Client: The target is a bacterial 16S rRNA (uracil(1498)-N(3))-methyltransferase.

Target sequence: MILKNIFLYPDLVEFANREQDLLIVKDQTRHICNYLDRRLAVLKFHVDAFNRICVIGKSQSQEMYINSSSVLAVYIPFNMDECRSIKRSELGDYYSKLLKEGLKKCAAKYEIPIDALLSWLEEMKQDGYRNEWIFKEKTFKDHDIKCRLDCALTLDEFTLRLNVSKKGIELFSELILTTPPDEIAFQYKFKDVLIENDNIVVITRMNSESERVLFRTMIPAG

Starting minibinder: MTKEYFVFLKRANIHLRILIDDKNKVKVYNDDDDDDDILDEGQYYLSDDSIQFDFRGYLVIAKLD

Consultant: None of these binders has been made or tested, so all structures and binding effects are predictions.

Client: With binder Asp54 to Tyr, does the variant still hold onto the target as well?

Consultant: No, it is predicted to hold far less well. On strand 5, Asp54 hydrogen-bonds to target Tyr9 and rests against both Tyr9 and Leu12. Tyrosine keeps only Leu12, and new contacts elsewhere apparently fail to compensate.

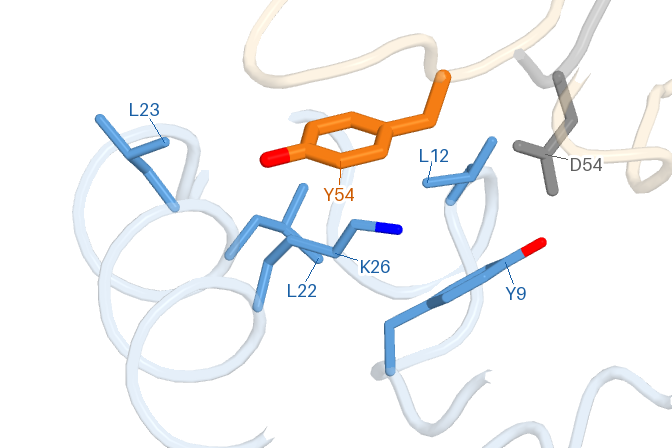
Asp54 to Tyr, with the old side chain gray, the new one orange, and target residues including Tyr9 and Leu12 blue. Throughout, dashed lines are the polar contacts of just the one model drawn; only those that persist from model to model count as bonds in the text.

Client: Do Ala12 to Tyr and Glu41 to Leu together help or hurt?

Consultant: They hurt predicted binding badly. Loop position 12 still touches target Ile184 and Ala185, but the binder shifts, and the backbone hydrogen bond from position 41 moves from target Ser69 to Arg52. Either edit could be responsible.

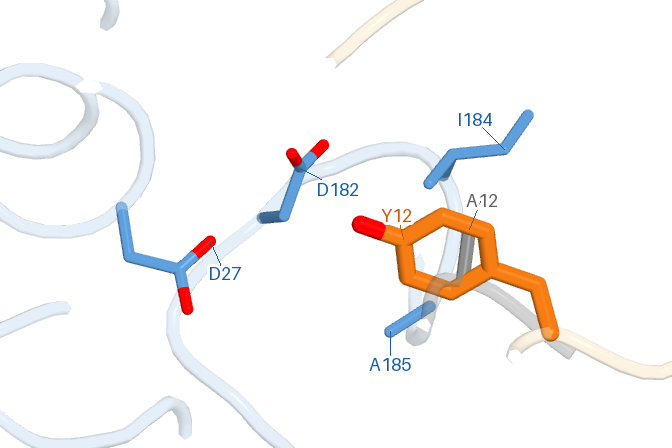
Ala12 to Tyr beside target Ile184 and Ala185.

Client: Would Asp32 to Phe with Gly42 to Ile bind better or worse than the baseline?

Consultant: Far worse in the prediction, with no reliable placement on the target. In the baseline, loop residue Asp32 lies against target Met206 and pairs backbones with Asn207, while Gly42 on strand 4 grazes target Ser68 and Ser69.

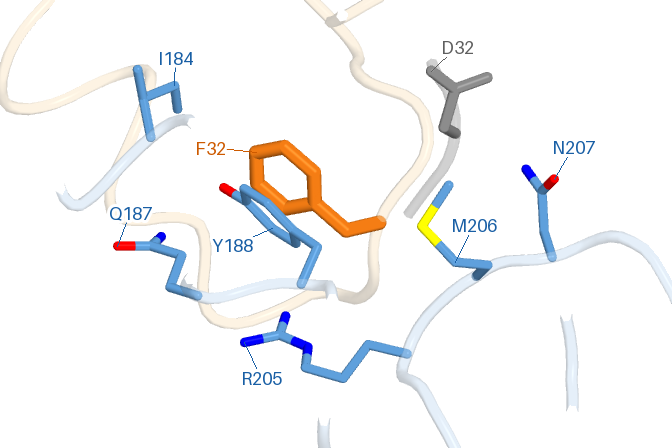
Asp32 to Phe, overlaid on the baseline pose, near target Met206 and Asn207.

Client: Does Gly42 to Tyr alone hold on as well as before?

Consultant: No, its modelled hold is weaker. The ring makes little contact with those serines, while binder Asp37 loses its salt bridge to target Arg205 and binder Tyr44 its hydrogen bond to target Ser69.

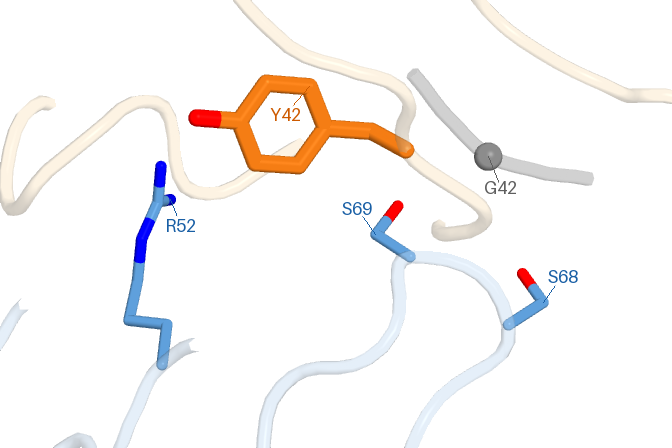
Gly42 to Tyr near target Arg52, Ser68 and Ser69.

Client: Does Arg11 to Ala with Gln43 to Arg help or hurt?

Consultant: It is predicted to hurt greatly, leaving no dependable complex. Loop residue Arg11 normally leans on target Leu23 and salt-bridges Asp27, a bridge alanine cannot make. Gln43 bonds through its backbone to target Ser68. The two effects cannot be separated.

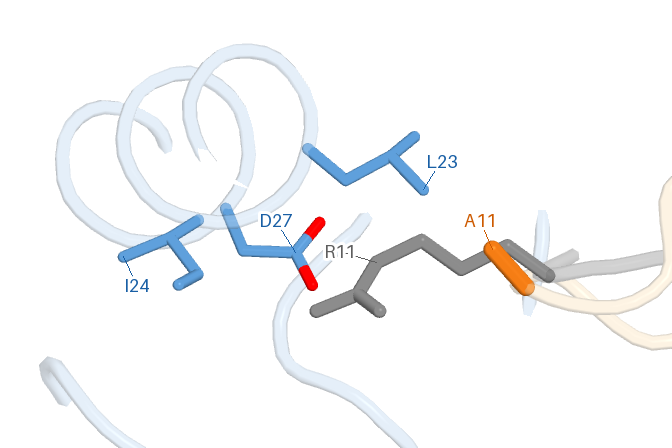
Arg11 to Ala beside target Leu23 and Asp27.

Client: Would Arg56 to Val bind better or worse?

Consultant: Far worse, as computed, although it removes a positive charge near target Arg52. Valine keeps this loop's contact with target Phe7 and adds a backbone bond to Lys26, while binder Tyr44 loses its bond to target Ser69. These contacts hardly explain so large a drop.

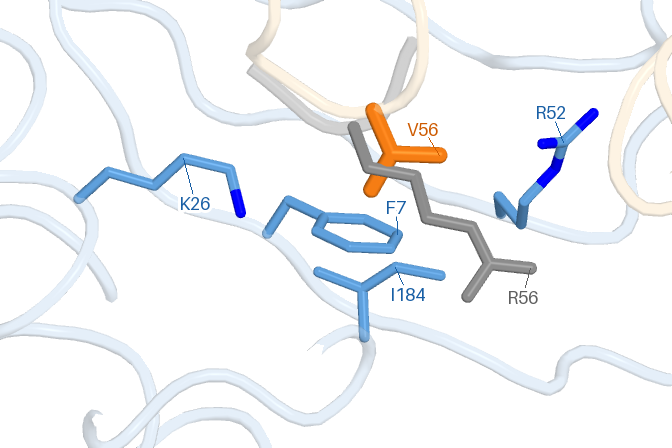
Arg56 to Val among target Phe7, Lys26 and Arg52.

Client: Does the Ile14 to Lys variant keep its hold?

Consultant: No, it is expected to hold far less well, and its placement is uncertain. Ile14 on strand 2 meets target Ile184, as do binder Phe55 and Tyr58. A charge probably suits that hydrophobic cluster poorly.

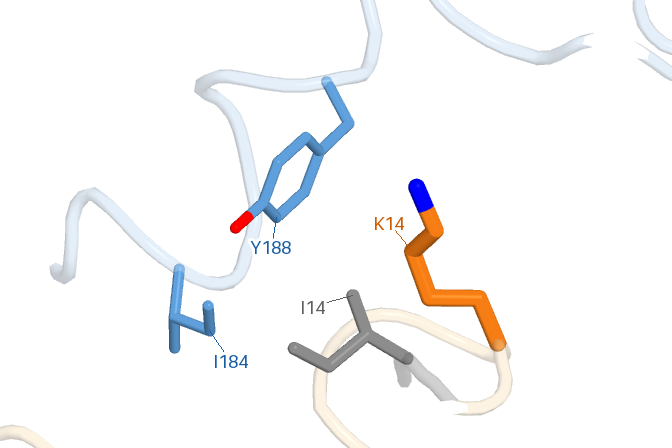
Ile14 to Lys near target Ile184 and Tyr188.

Client: Does Asp32 to Phe help or hurt by itself?

Consultant: It hurts severely in the prediction, again giving no trustworthy pose, so this edit does damage without any change at Gly42. The bulky ring may disturb the loop's backbone pairing with target Asn207.

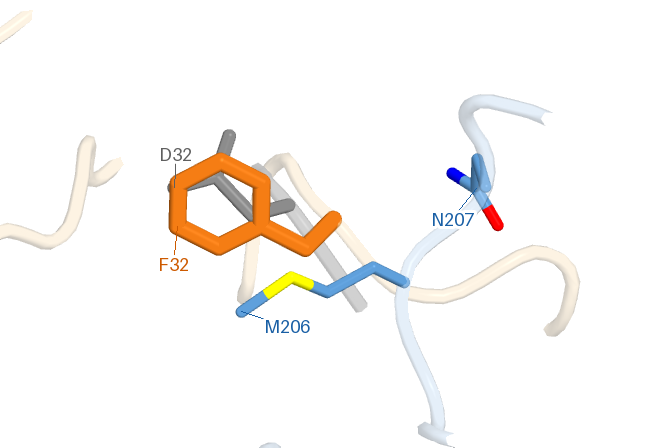
Asp32 to Phe beside target Met206 and Asn207.

Client: Would Asp37 to Glu with Asp40 to Glu bind better or worse?

Consultant: Better, by prediction, and both edits enter the baseline. Loop position 37 keeps its salt bridge with target Arg205, and position 40 on strand 4 keeps its own with target Arg52. The longer acids may reach more comfortably, though neither can be credited alone.

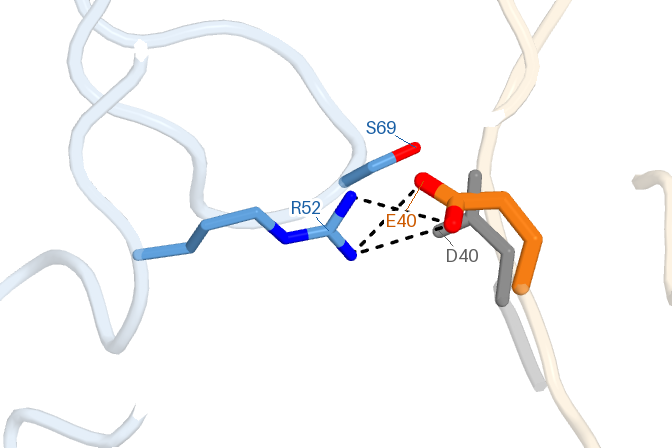
Asp40 to Glu near target Arg52 and Ser69.

Client: From that baseline, does Glu40 to Thr hold on as well?

Consultant: No, the computed hold is far weaker, with no clear docking position. Threonine is short and neutral, so losing the salt bridge to target Arg52 is the likely cause.

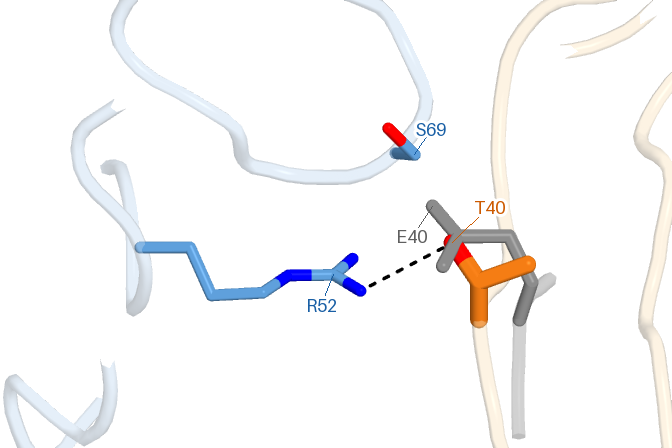
Glu40 to Thr near target Arg52 and Ser69.

Client: Do Ala12 to Val and Glu41 to Asp help or hurt?

Consultant: They hurt predicted binding greatly, and no reliable complex emerges. Ala12 sits against target Ala185, and Glu41's backbone bonds to target Ser69. Valine might crowd the loop, or aspartate might destabilize strand 4, but neither edit is isolated.

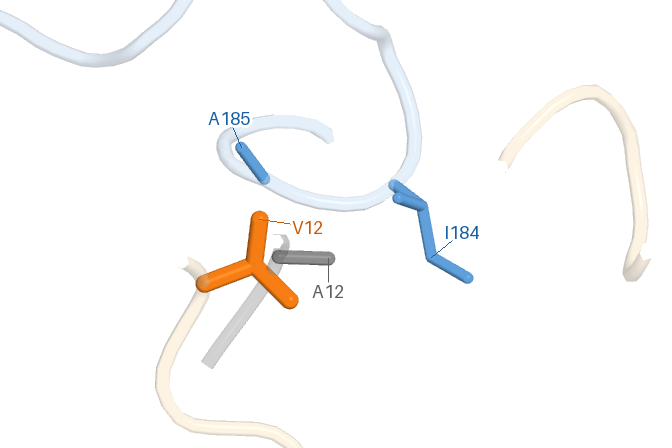
Ala12 to Val beside target Ile184 and Ala185.

Client: Would Arg11 to Asn with Asp54 to Thr bind better or worse?

Consultant: Far worse, as modelled. Asn11 only brushes target Leu23 and Pro180, with no salt bridge to Asp27. Thr54 still touches target Tyr9 and Leu12 but lacks the hydrogen bond to Tyr9. Either polar loss could matter.

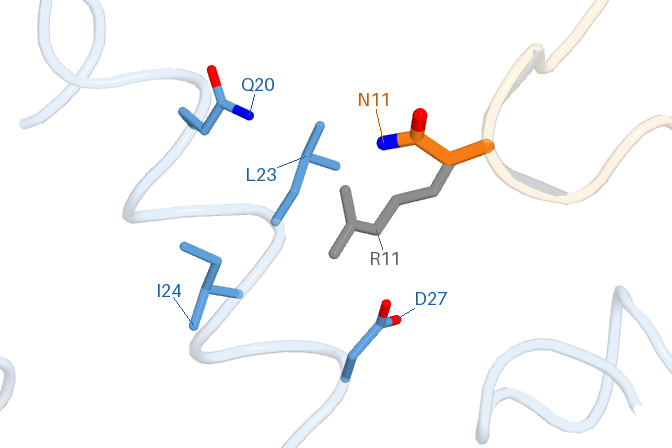
Arg11 to Asn near target Leu23 and Asp27.

Client: Does the Asp32 to Asn variant still hold on as well?

Consultant: Yes, about as well in the prediction, and the baseline keeps aspartate. Asparagine preserves the contact with target Met206 and the backbone pairing with Asn207. Given the phenylalanine result, size and shape seem to matter more here than charge.

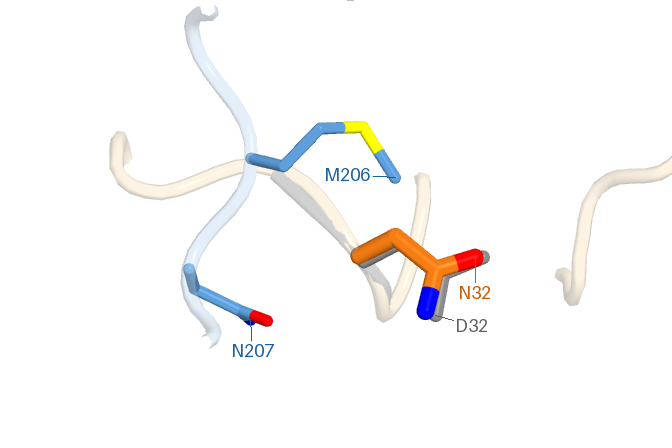
Asp32 to Asn beside target Met206 and Asn207.

Client: Does Gly42 to Thr help or hurt?

Consultant: It is expected to hurt badly, leaving the pose unresolved. Glycine scarcely meets target Ser68 and Ser69, so its value may lie in its smallness or backbone freedom. Branching next to the backbone might be why threonine fares worse than tyrosine does.

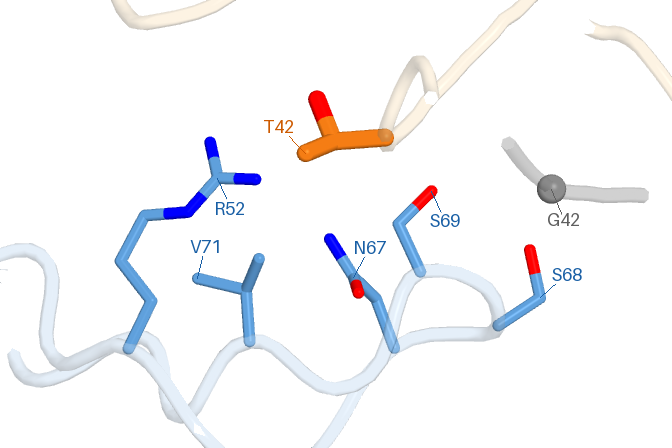
Gly42 to Thr, overlaid on the baseline pose, near target Ser68 and Ser69.

Client: Would Asp34 to Tyr bind better or worse?

Consultant: Better, as computed, so it joins the baseline. This loop position gives up its salt bridge to target Lys191 but keeps its backbone bond to Arg205 and contact with Asn207. Binder Asp35 gains a salt bridge to target Arg205, and binder Leu39 meets target Ile184, though binder Asp33 loses its bond to target Asn207. The benefit may come from these neighbors resettling.

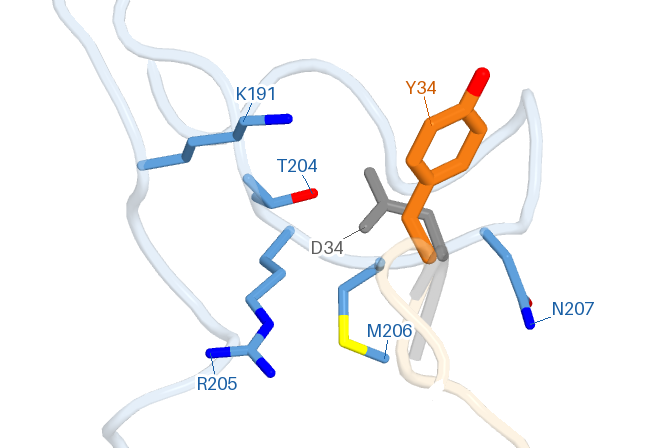
Asp34 to Tyr among target Lys191, Arg205 and Asn207.

Client: Does Asp31 to Ala hold on as well as that baseline?

Consultant: Yes, the predicted hold is about the same, and the edit is not kept. This loop residue bonds to target Asn207 through its backbone, which alanine also does.

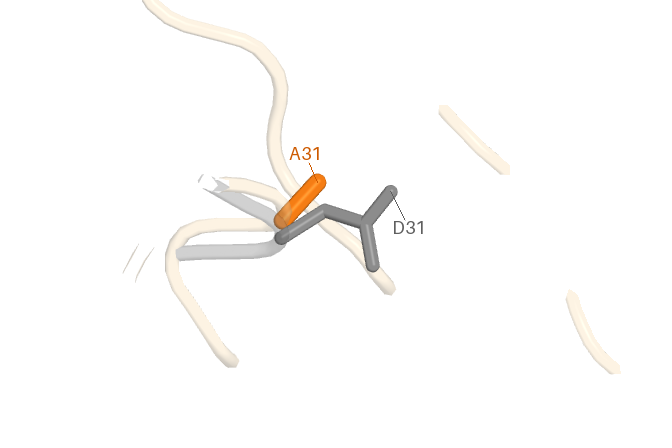
Asp31 to Ala, with no target residue near enough to draw.

Client: Does Gln43 to Glu help or hurt?

Consultant: Neither, by prediction, so glutamine stays. The backbone bond from strand 4 to target Ser68 persists, and the added charge finds no new partner.

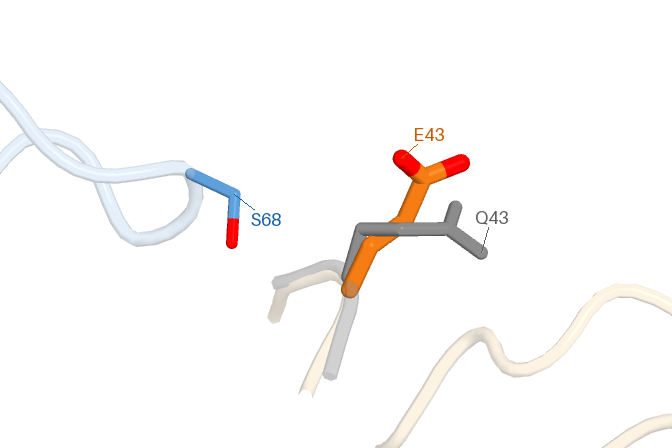
Gln43 to Glu beside target Ser68.

Client: Which design is best overall?

Consultant: The one carrying Asp34 to Tyr, Asp37 to Glu and Asp40 to Glu. It is predicted to bind far better than the start, with a confidently modelled interface.

Its sequence: MTKEYFVFLKRANIHLRILIDDKNKVKVYNDDDYDDEILEEGQYYLSDDSIQFDFRGYLVIAKLD

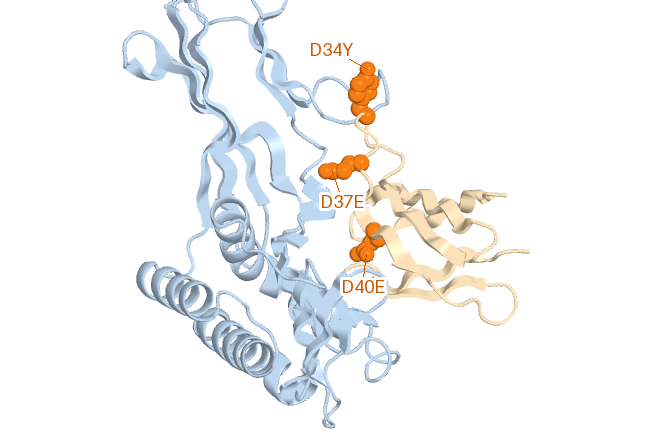
The final complex, with the target pale blue, the binder pale orange and the changed side chains as orange spheres.

Client: What does this target want from a binder?

Consultant: The predictions favor acids facing target Arg205 and Arg52, with glutamate at binder positions 37 and 40 preferred as a pair. They favor a loop that pairs backbones with target Arg205 and Asn207, carrying tyrosine at 34 and a compact polar residue at 32. Target Ile184 suits hydrophobic partners, supplied by binder Ile14, Leu39, Phe55 and Tyr58.

They also favor keeping binder Asp54 for target Tyr9, along with binder Gly42 and Arg56. Binder Arg11 and a small residue at 12 look useful, though only paired edits support that. Positions 31 and 43 bond through their backbones and tolerate alanine and glutamate respectively. The edits to avoid are those that put lysine at 14, add bulk at 32 or 42, or remove the acid at 40.